Computational notebook: a nanobody against a plant BAG domain-containing protein

The target is a BAG domain-containing protein from flowering plants (Mesangiospermae), possibly one domain of a longer chain. All structures and all binding outcomes here are computed; nothing has been measured. Residues are numbered sequentially along each chain shown.

Target sequence: MRKNSRIQSAHRAISSVTMEVDKLAEQVSAIEKSISSGIKVPEVQITTLIEMLMRQALKLDSISAEGDATSLKNLQGKRVQKCVETLDVLKISNAKVKPVIVTTKWETFDPPRALAQWEIFD

The binder is a nanobody of 122 residues.

Starting design: EVQLQASGGGFVQPGGSLRLSCAASGSTSSTYAIGWFRQAPGKEREFVSAIEWRGDDISYYADSVKGRFTISRDNSKNTVYLQMNSLRAEDTATYYCAPRHLIYRSSSFDYWGQGTQVTVSS

This is the structural model for those sequences.
Amino acid sequence: MRKNSRIQSAHRAISSVTMEVDKLAEQVSAIEKSISSGIKVPEVQITTLIEMLMRQALKLDSISAEGDATSLKNLQGKRVQKCVETLDVLKISNAKVKPVIVTTKWETFDPPRALAQWEIFD
Amino acid sequence: EVQLQASGGGFVQPGGSLRLSCAASGSTSSTYAIGWFRQAPGKEREFVSAIEWRGDDISYYADSVKGRFTISRDNSKNTVYLQMNSLRAEDTATYYCAPRHLIYRSSSFDYWGQGTQVTVSS
Repeated sequence: MRKNSRIQSAHRAISSVTMEVDKLAEQVSAIEKSISSGIKVPEVQITTLIEMLMRQALKLDSISAEGDATSLKNLQGKRVQKCVETLDVLKISNAKVKPVIVTTKWETFDPPRALAQWEIFD
Repeated sequence: EVQLQASGGGFVQPGGSLRLSCAASGSTSSTYAIGWFRQAPGKEREFVSAIEWRGDDISYYADSVKGRFTISRDNSKNTVYLQMNSLRAEDTATYYCAPRHLIYRSSSFDYWGQGTQVTVSS
């Protein structure tokens, strides 16, 4: 195997991971923005994103990088780690977000007392 | 906290086979993957293989072992196996298994435990 071919293969694999991490990081930012605005997100959305990021971490672990590819691999590894750490903190913050009961009146819906309807008809 | 115990090492001739075992005890609730690493004298530790601990049996391999090593798991026995075939002198090393968790102070895998020696010699 030619040395140049192996270096190019590592760079392509790291580039693929980088593209996926870029997409996942955008989703992390979106979740962070939602929670900081007081909007609760489904917990499964957070845990699924953690799983997807951890898969990228495992892909990176499996790439044997040399030369310049080593610094690129390490950079993406740090990005994944930071994203996962952020999501762990957001999971805690998200759990503390209180439901907005006023926007979902069905949860506070009592049957109307027979005030207007009953008394009017008689 | 998960605790891992590696075993199954030994002496083998080139072209031979060995199967390593990594038995897990304690809680695996925070474990995303279990991985195998190796270290030969005077060399840095290197990634060998990893398997996702939950969900599908998604496996990862270093290029140097692809096609020769197979990782598998048996969750009923809390054990991960590394089947090593077509062994070469360059596979001589102490082999360690380690968990991969969400939160790390290091970049990849924590807790190395005791390793198991694999020696490939004619």

The starting design sits on a largely helical surface of the target. Its first loop places Tyr32 against target Ile50 and Met54, and Ala33 against target Leu58. In the second loop, Glu52 forms a salt bridge with target Arg55. In the third loop, Arg100 forms another with target Asp61 while touching Met54 and Leu58, Leu102 meets Met54 and Val84, and Ile103 meets Asp88. Framework residues Phe47 and Tyr60 add contacts near target Leu58 to Ser62. The surface thus mixes greasy patches with charged residues. This design is the first reference, and each candidate below is compared with the reference standing at that point.

1. Candidate 1 carries two substitutions in the third loop: tyrosine in place of Arg100 and valine in place of Leu102. Arg100 holds the salt bridge to target Asp61 and touches Met54 and Leu58; Leu102 lies against Met54 and Val84. The pair is predicted to improve binding, and the candidate becomes the reference. Tyr100 now hydrogen-bonds to Asp61 and to the backbone of Ala57, and rests on Ala57 and Leu58. Val102 touches Met54, Ala57, Gln81 and Val84. Tyrosine probably suits this mixed spot because it is both aromatic and polar, though the two substitutions are not separated.

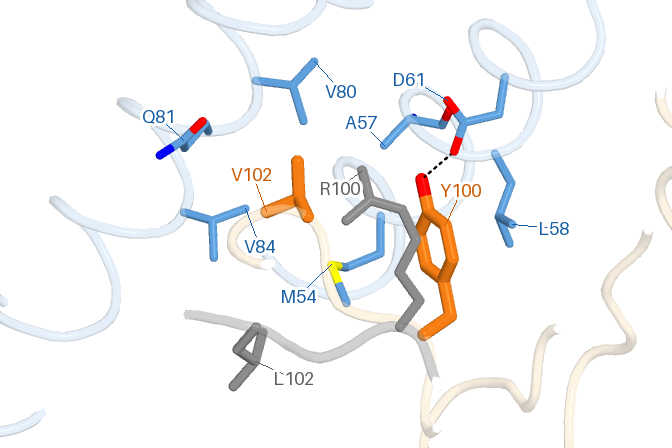
Tyrosine in place of Arg100 and valine in place of Leu102, near target Met54, Ala57, Leu58, Asp61 and Val84; old side chains are gray, new ones orange and target residues blue. Here and below, any dashes link polar atoms that lie close in one sampled model; the text follows the consensus of the predictions, so the two can differ.

2. Candidate 2 places isoleucine in place of Val102 and leucine in place of Ile103. In the reference, Val102 touches target Met54, Ala57, Gln81 and Val84, while Ile103 only grazes Gln81 and Glu85. By the model, the candidate is about as likely to bind as the reference, which stays. Ile102 trades Met54 for Val80, and Leu103 makes fuller contact with Gln81 and Glu85. The likely reason for so little change is that one greasy side chain replaces another at both positions.

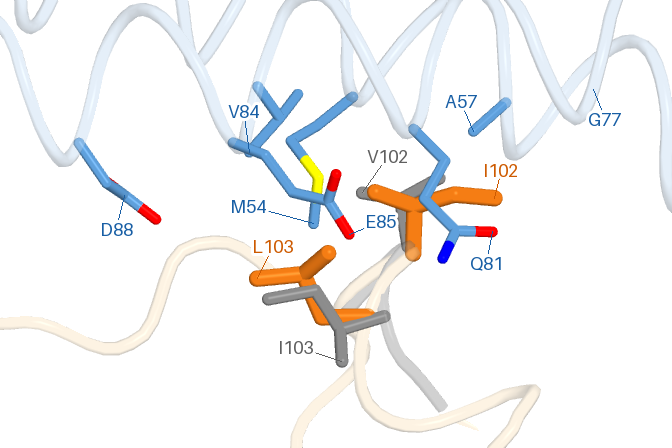
Isoleucine in place of Val102 and leucine in place of Ile103, near target Met54, Ala57, Gln81, Val84 and Glu85.

3. Candidate 3 has one substitution, tryptophan in place of Tyr100. The tyrosine hydrogen-bonds to target Asp61 and to the backbone of Ala57, and lies against Ala57 and Leu58. The change is predicted to impair binding by a large margin, so the reference stays. The model does not settle on a reliable placement for this complex, so its contacts cannot be read. Tryptophan's greater bulk may be the difficulty, but that is only a guess.

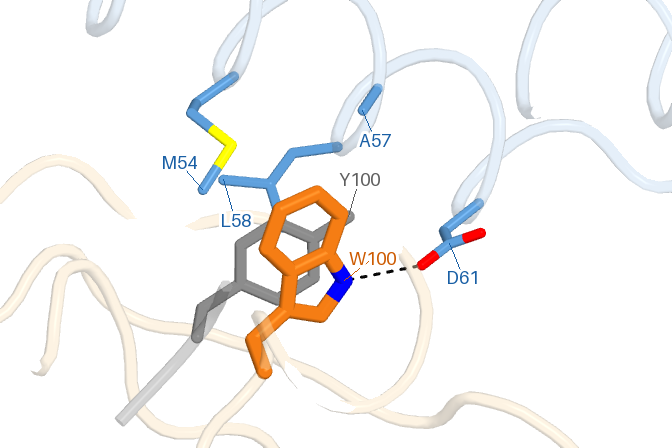
Tryptophan in place of Tyr100, near target Met54, Ala57, Leu58 and Asp61.

4. Candidate 4 combines histidine in place of Tyr32 with phenylalanine in place of Tyr100. Tyr32 touches target Glu51, Met54, Arg55 and Leu58 and hydrogen-bonds to Arg55; Tyr100 has the contacts just described. Binding is predicted to be strongly diminished, and the reference is kept. His32 retains only Glu51. Phe100 still lies against Ala57, Leu58 and Asp61, but without either hydrogen bond. Lost polar contacts may explain the fall, though the two substitutions cannot be told apart.

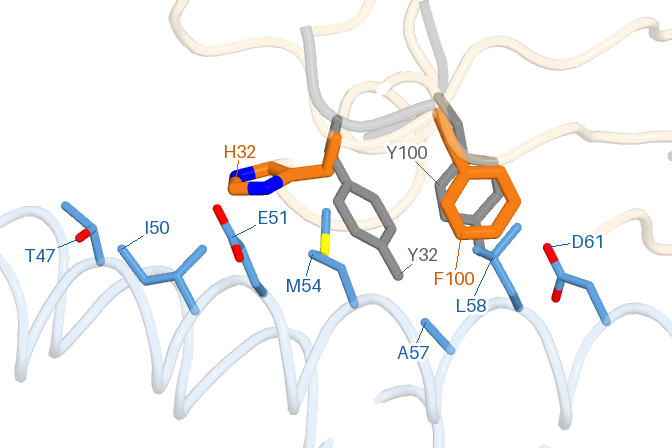
Histidine in place of Tyr32 and phenylalanine in place of Tyr100, near target Glu51, Met54, Ala57, Leu58 and Asp61.

5. Candidate 5 puts leucine in place of Tyr100, the residue that touches target Ala57, Leu58 and Asp61 and hydrogen-bonds to Asp61 and the Ala57 backbone. It is less likely to bind, by the model, and the reference stands. Leu100 reaches only Leu58, and Tyr32 also loses its contact there. A new hydrogen bond from the backbone of Ser106 to Glu85 does not make up for this. Leucine is greasy but cannot hydrogen-bond through its side chain, which probably costs it here.

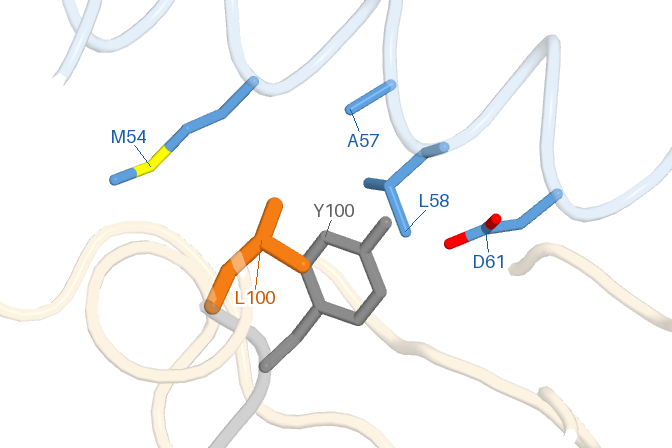
Leucine in place of Tyr100, near target Met54, Ala57, Leu58 and Asp61.

6. Candidate 6 has serine in place of His101 and tyrosine in place of Phe109, both in the third loop. His101 rests on target Met54; Phe109 has no steady contact with the target. Predicted binding is essentially unchanged, and the reference is retained. Ser101 scarcely reaches Met54, and Tyr109 remains out of contact. The likely reading is that neither side chain contributes much at this interface.

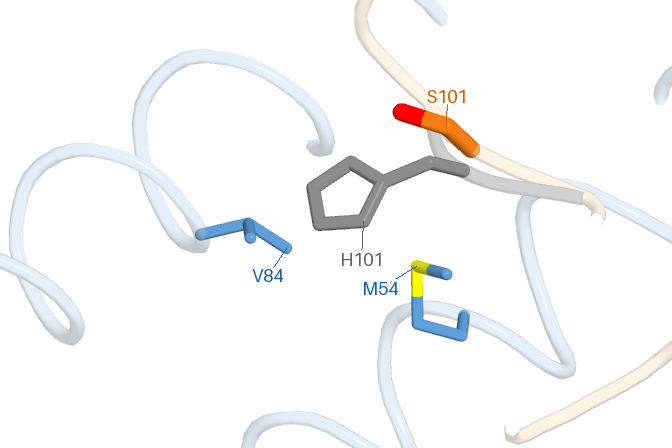
Serine in place of His101, near target Met54 and Val84.

7. Candidate 7 joins histidine in place of Tyr32 to valine in place of Tyr100. Tyr32 touches target Glu51, Met54, Arg55 and Leu58, with a hydrogen bond to Arg55; Tyr100 bonds to Asp61 and the Ala57 backbone. The pair is predicted to impair binding, so the reference does not change. His32 now hydrogen-bonds to Glu51, while Val100 touches only Leu58. Valine is smaller than tyrosine and nonpolar, a plausible reason for the loss, but the share due to His32 is unknown.

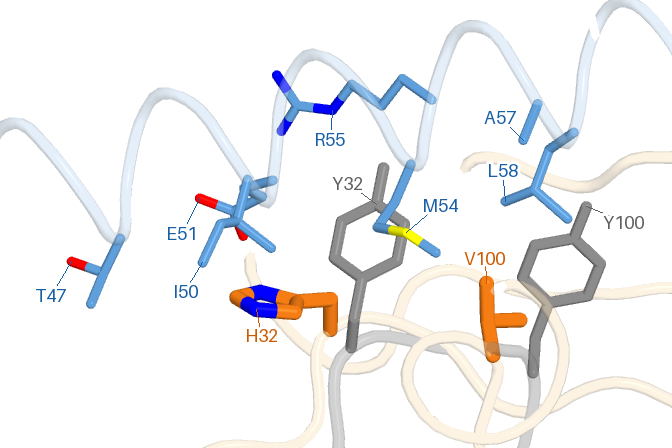
Histidine in place of Tyr32 and valine in place of Tyr100, near target Glu51, Met54, Arg55, Ala57 and Leu58.

8. Candidate 8 brings glycine in place of Tyr100 and isoleucine in place of Val102. Tyr100 supplies the hydrogen bonds to target Asp61 and the Ala57 backbone; Val102 touches Met54, Ala57, Gln81 and Val84. The model makes this candidate much less likely to bind, and the reference remains. Gly100 has almost no contact, and Ile102 loses its former neighbors, coming only slightly near Asp61. Glycine has no side chain to fill the space tyrosine leaves, which probably contributes to the drop.

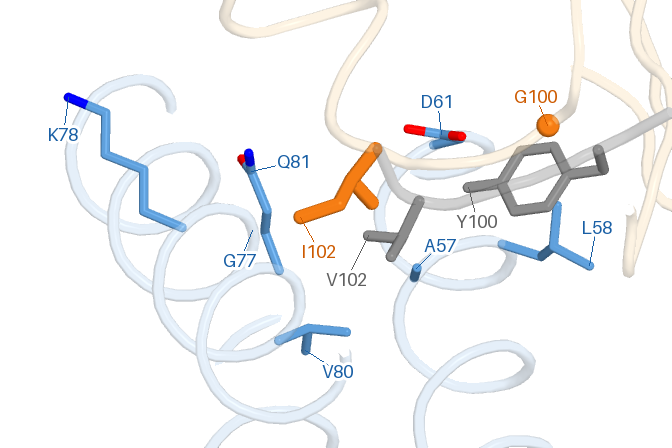
Glycine in place of Tyr100 and isoleucine in place of Val102, near target Ala57, Leu58, Asp61, Val80 and Gln81.

9. Candidate 9 moves to the second loop, with phenylalanine in place of Glu52. The glutamate forms a salt bridge with target Arg55. The substitution is predicted to diminish binding, and the reference is unchanged. Phe52 touches more of the target than Glu52 does, meeting Glu51, Met54, Arg55 and Leu58, yet it has no charge to pair with Arg55. That missing charge is the likely cost.

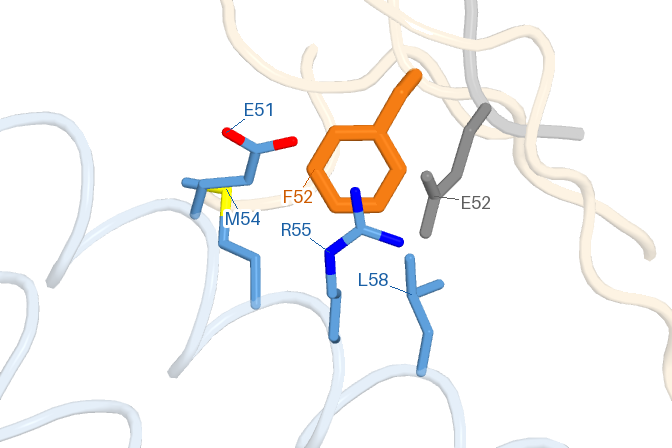
Phenylalanine in place of Glu52, near target Glu51, Met54, Arg55 and Leu58.

10. Candidate 10 has glutamine in place of Glu52, again at the salt bridge to target Arg55. It is predicted to bind less well than the reference, which stays in place. Gln52 hardly meets Arg55, and Tyr32 loses its contact with Leu58. Glutamine is close to glutamate in size but neutral, so the result suggests that the negative charge matters.

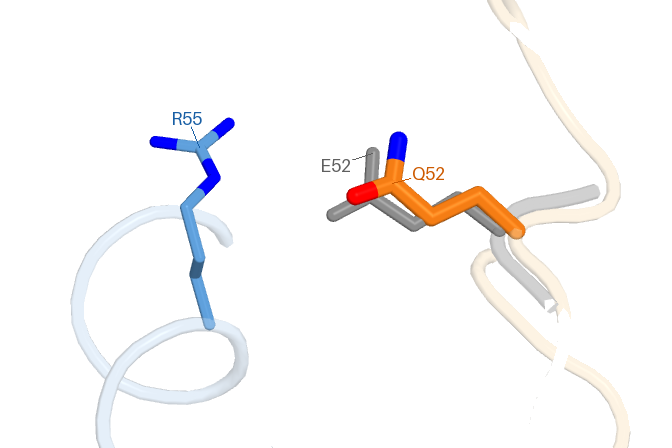
Glutamine in place of Glu52, near target Arg55.

11. Candidate 11 puts glycine in place of Arg105, a third-loop residue that forms a salt bridge with target Asp61 in the reference. By the model it is less likely to bind, and the reference holds. Gly105 makes no steady contact with the target. The probable reason is the loss of a positive charge facing a negative one.

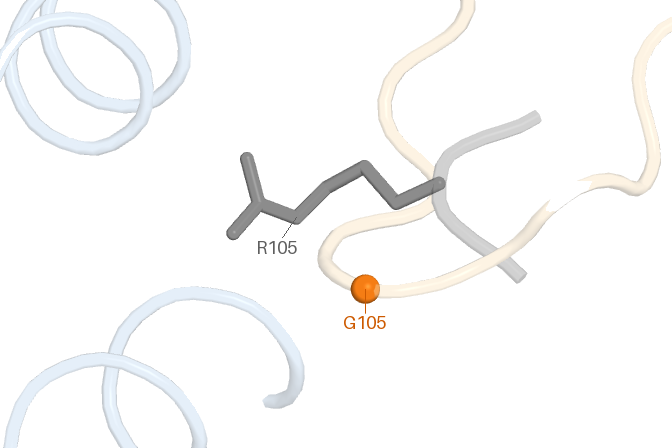
Glycine in place of Arg105, with the old binder laid onto the new pose and no target residue close enough to be drawn.

12. Candidate 12 pairs tyrosine in place of Glu52 with glycine in place of Ile103. Glu52 makes the salt bridge to target Arg55, and Ile103 lightly meets Gln81 and Glu85. The combination is predicted to impair binding; the reference is kept. Tyr52 touches Arg55 and hydrogen-bonds to it, while Gly103 keeps only a trace of contact with Gln81. A neutral hydrogen bond may not replace the charge pairing, but the glycine could also contribute.

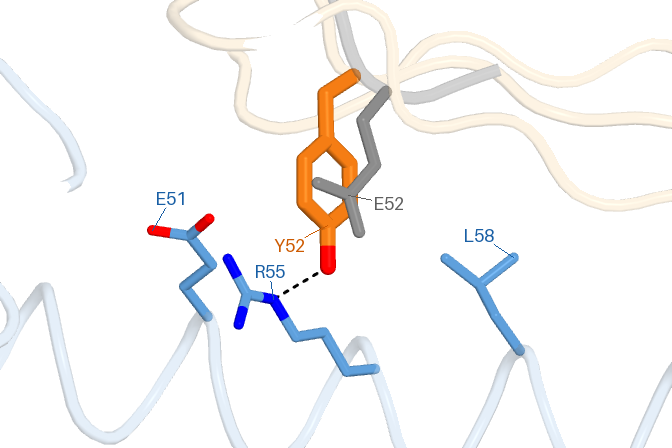
Tyrosine in place of Glu52, near target Glu51, Arg55 and Leu58.

13. Candidate 13 has serine in place of Tyr100 and tyrosine in place of Arg105. Both old residues engage target Asp61, Tyr100 by a hydrogen bond and Arg105 by a salt bridge. Predicted binding is diminished, and the reference stays. The whole binder shifts on the target. Ser100 has little contact left, while Tyr105 touches Met54, Val84 and Asp88 and hydrogen-bonds to Asp88. Both links to Asp61 are gone, a likely part of the loss, though the shift blurs the cause.

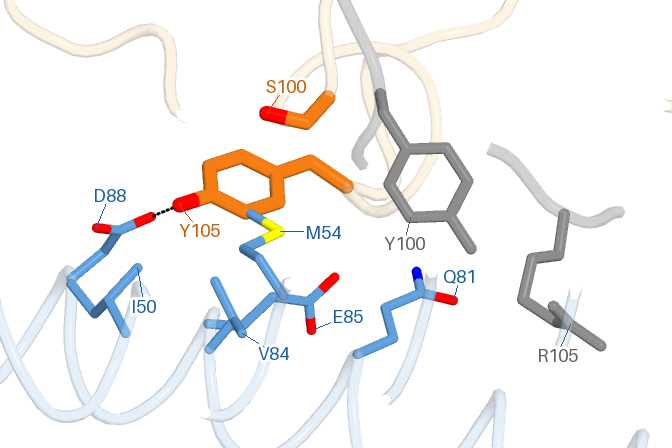
Serine in place of Tyr100 and tyrosine in place of Arg105, with the old binder laid onto the new pose, near target Met54, Val84 and Asp88.

14. Candidate 14 uses aspartate in place of Glu52 and phenylalanine in place of Tyr100. Glu52 holds the salt bridge to target Arg55; Tyr100 holds the hydrogen bonds to Asp61 and the Ala57 backbone. The pair is predicted to impair binding severely, leaving the reference as it was. Asp52 keeps the salt bridge, but the binder's Arg54 now lies close to target Arg55, like charge near like. Phe100 touches Met54 and Leu58 without hydrogen bonds. Either change could be responsible.

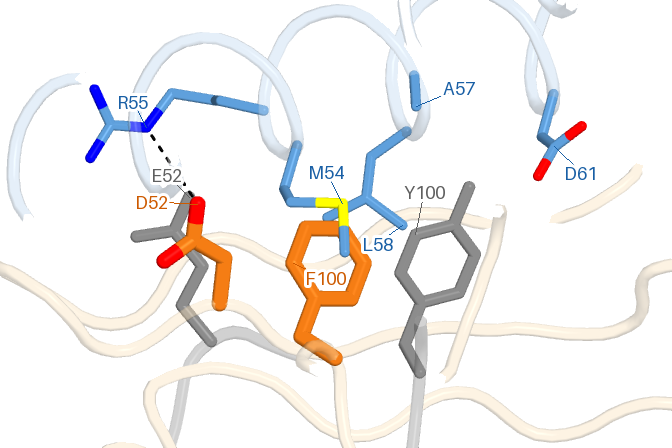
Aspartate in place of Glu52 and phenylalanine in place of Tyr100, near target Met54, Arg55, Ala57, Leu58 and Asp61.

15. Candidate 15 makes one substitution, tyrosine in place of Ile103, which in the reference only skims target Gln81 and Glu85. It is predicted to boost binding and becomes the new reference. Tyr103 lies against Gln81 and Glu85, and hydrogen-bonds to Asp88 and to the backbone of Glu85. Elsewhere, Tyr100 gives up its bond to the Ala57 backbone, and Asp63 its bond to the Ser64 backbone. Tyrosine's size and polar group probably suit this polar patch better than isoleucine does.

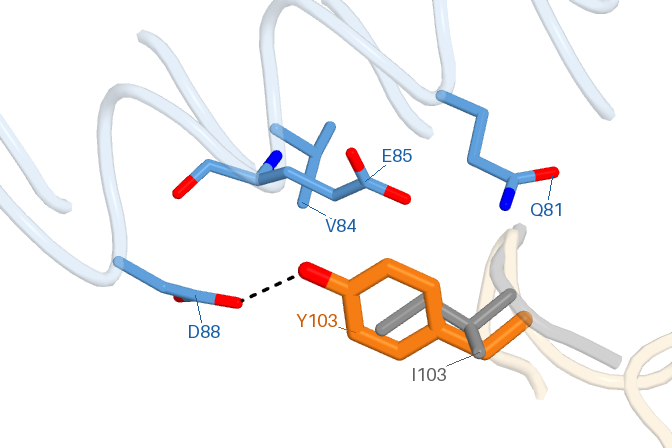
Tyrosine in place of Ile103, near target Gln81, Val84, Glu85 and Asp88.

16. Candidate 16 places valine in place of Ala33 and tryptophan in place of Tyr104. Ala33 lies at the edge of target Leu58; Tyr104 touches Asp61 and hydrogen-bonds to it. The candidate is more likely to bind, by the model, and takes over as the reference. Val33 now contacts both Met54 and Leu58, while Trp104 keeps the contact and hydrogen bond to Asp61. Valine's larger greasy side chain may help, but the tryptophan's share is not isolated.

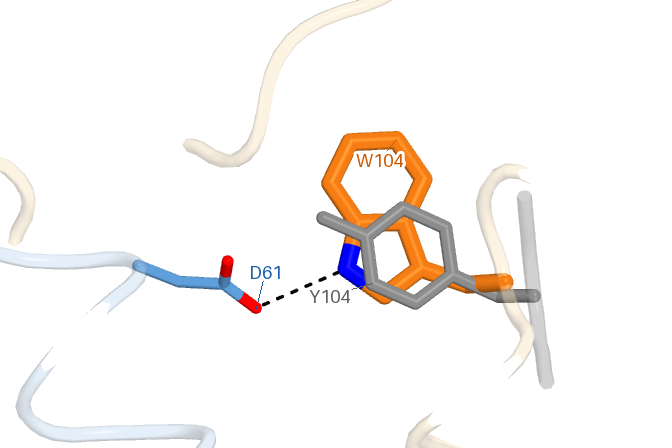
Tryptophan in place of Tyr104, near target Asp61.

17. Candidate 17 has lysine in place of Tyr32 and glutamate in place of Ile58. Tyr32 touches target Glu51 and Met54 and hydrogen-bonds to Arg55; Ile58 has no steady contact in the reference. No real change in binding is predicted, and the reference stays. Lys32 forms a salt bridge with Glu51, and Glu58 remains out of contact. The new charge pairing may offset what the tyrosine gave up.

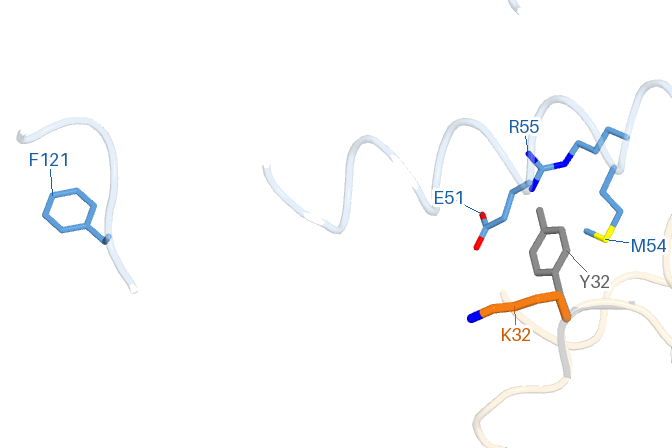
Lysine in place of Tyr32, near target Glu51, Met54, Arg55 and Phe121.

18. Candidate 18 carries aspartate in place of Ser29 and threonine in place of His101. Neither old residue has a steady contact with the target in the reference. The model rates the candidate level with the reference, which is kept. The new residues also stay clear of the target. Tyr103 regains a hydrogen bond to Asp88 while Phe47 loses Ser62; the lack of direct contact fits the flat result.

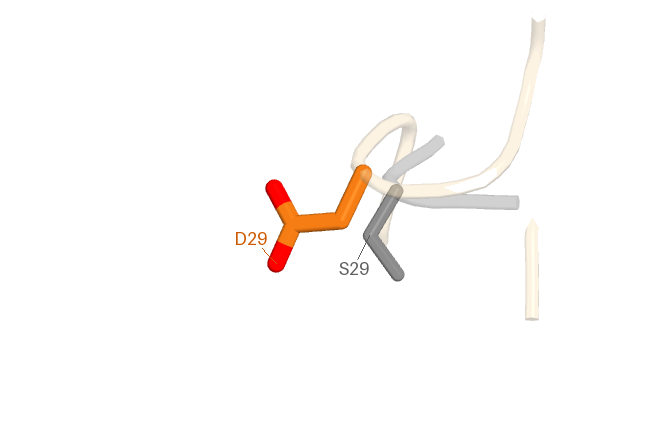
Aspartate in place of Ser29, with no target residue close enough to be drawn.

The best design overall is candidate 16. It differs from the start by Val33, Tyr100, Val102, Tyr103 and Trp104, and is predicted to bind far better than the starting design.

Final design: EVQLQASGGGFVQPGGSLRLSCAASGSTSSTYVIGWFRQAPGKEREFVSAIEWRGDDISYYADSVKGRFTISRDNSKNTVYLQMNSLRAEDTATYYCAPYHVYWRSSSFDYWGQGTQVTVSS

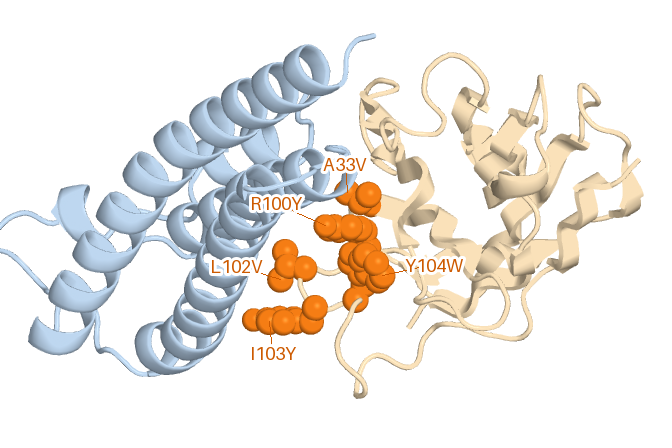
The whole final complex, with the target pale blue, the binder pale orange and the side chains that differ from the start as orange spheres.

What this target wants from a binder, as far as the predictions favor anything, is a third loop that combines aromatic surface with polar and charged groups. At position 100 they favor tyrosine, which meets target Leu58 and hydrogen-bonds to Asp61. Every replacement tried there does worse, whether larger, smaller or simply without the hydroxyl, although phenylalanine, valine, glycine and serine came only with other substitutions. At 103, tyrosine is favored over isoleucine for reaching Gln81 and Glu85. At 102, a modest greasy residue appears sufficient.

Charge should oppose charge. Glutamate at 52 suits target Arg55, and neutral phenylalanine or glutamine there is predicted to cost binding even when, as with phenylalanine, contact grows. Aspartate at 52 remains unjudged, since it was tried only alongside a change at 100. Arginine at 105 suits target Asp61, and removing it is unfavorable.

Valine at 33 and tryptophan at 104 are favored as a pair, with their separate shares unknown. Position 32 appears to accept tyrosine or lysine near target Glu51, while histidine there was never tested alone. Positions 29, 58, 101 and 109 offer little leverage in the substitutions tried. The predictions advise against giving up the charges at 52 and 105, or the tyrosine at 100, for greasy contact alone.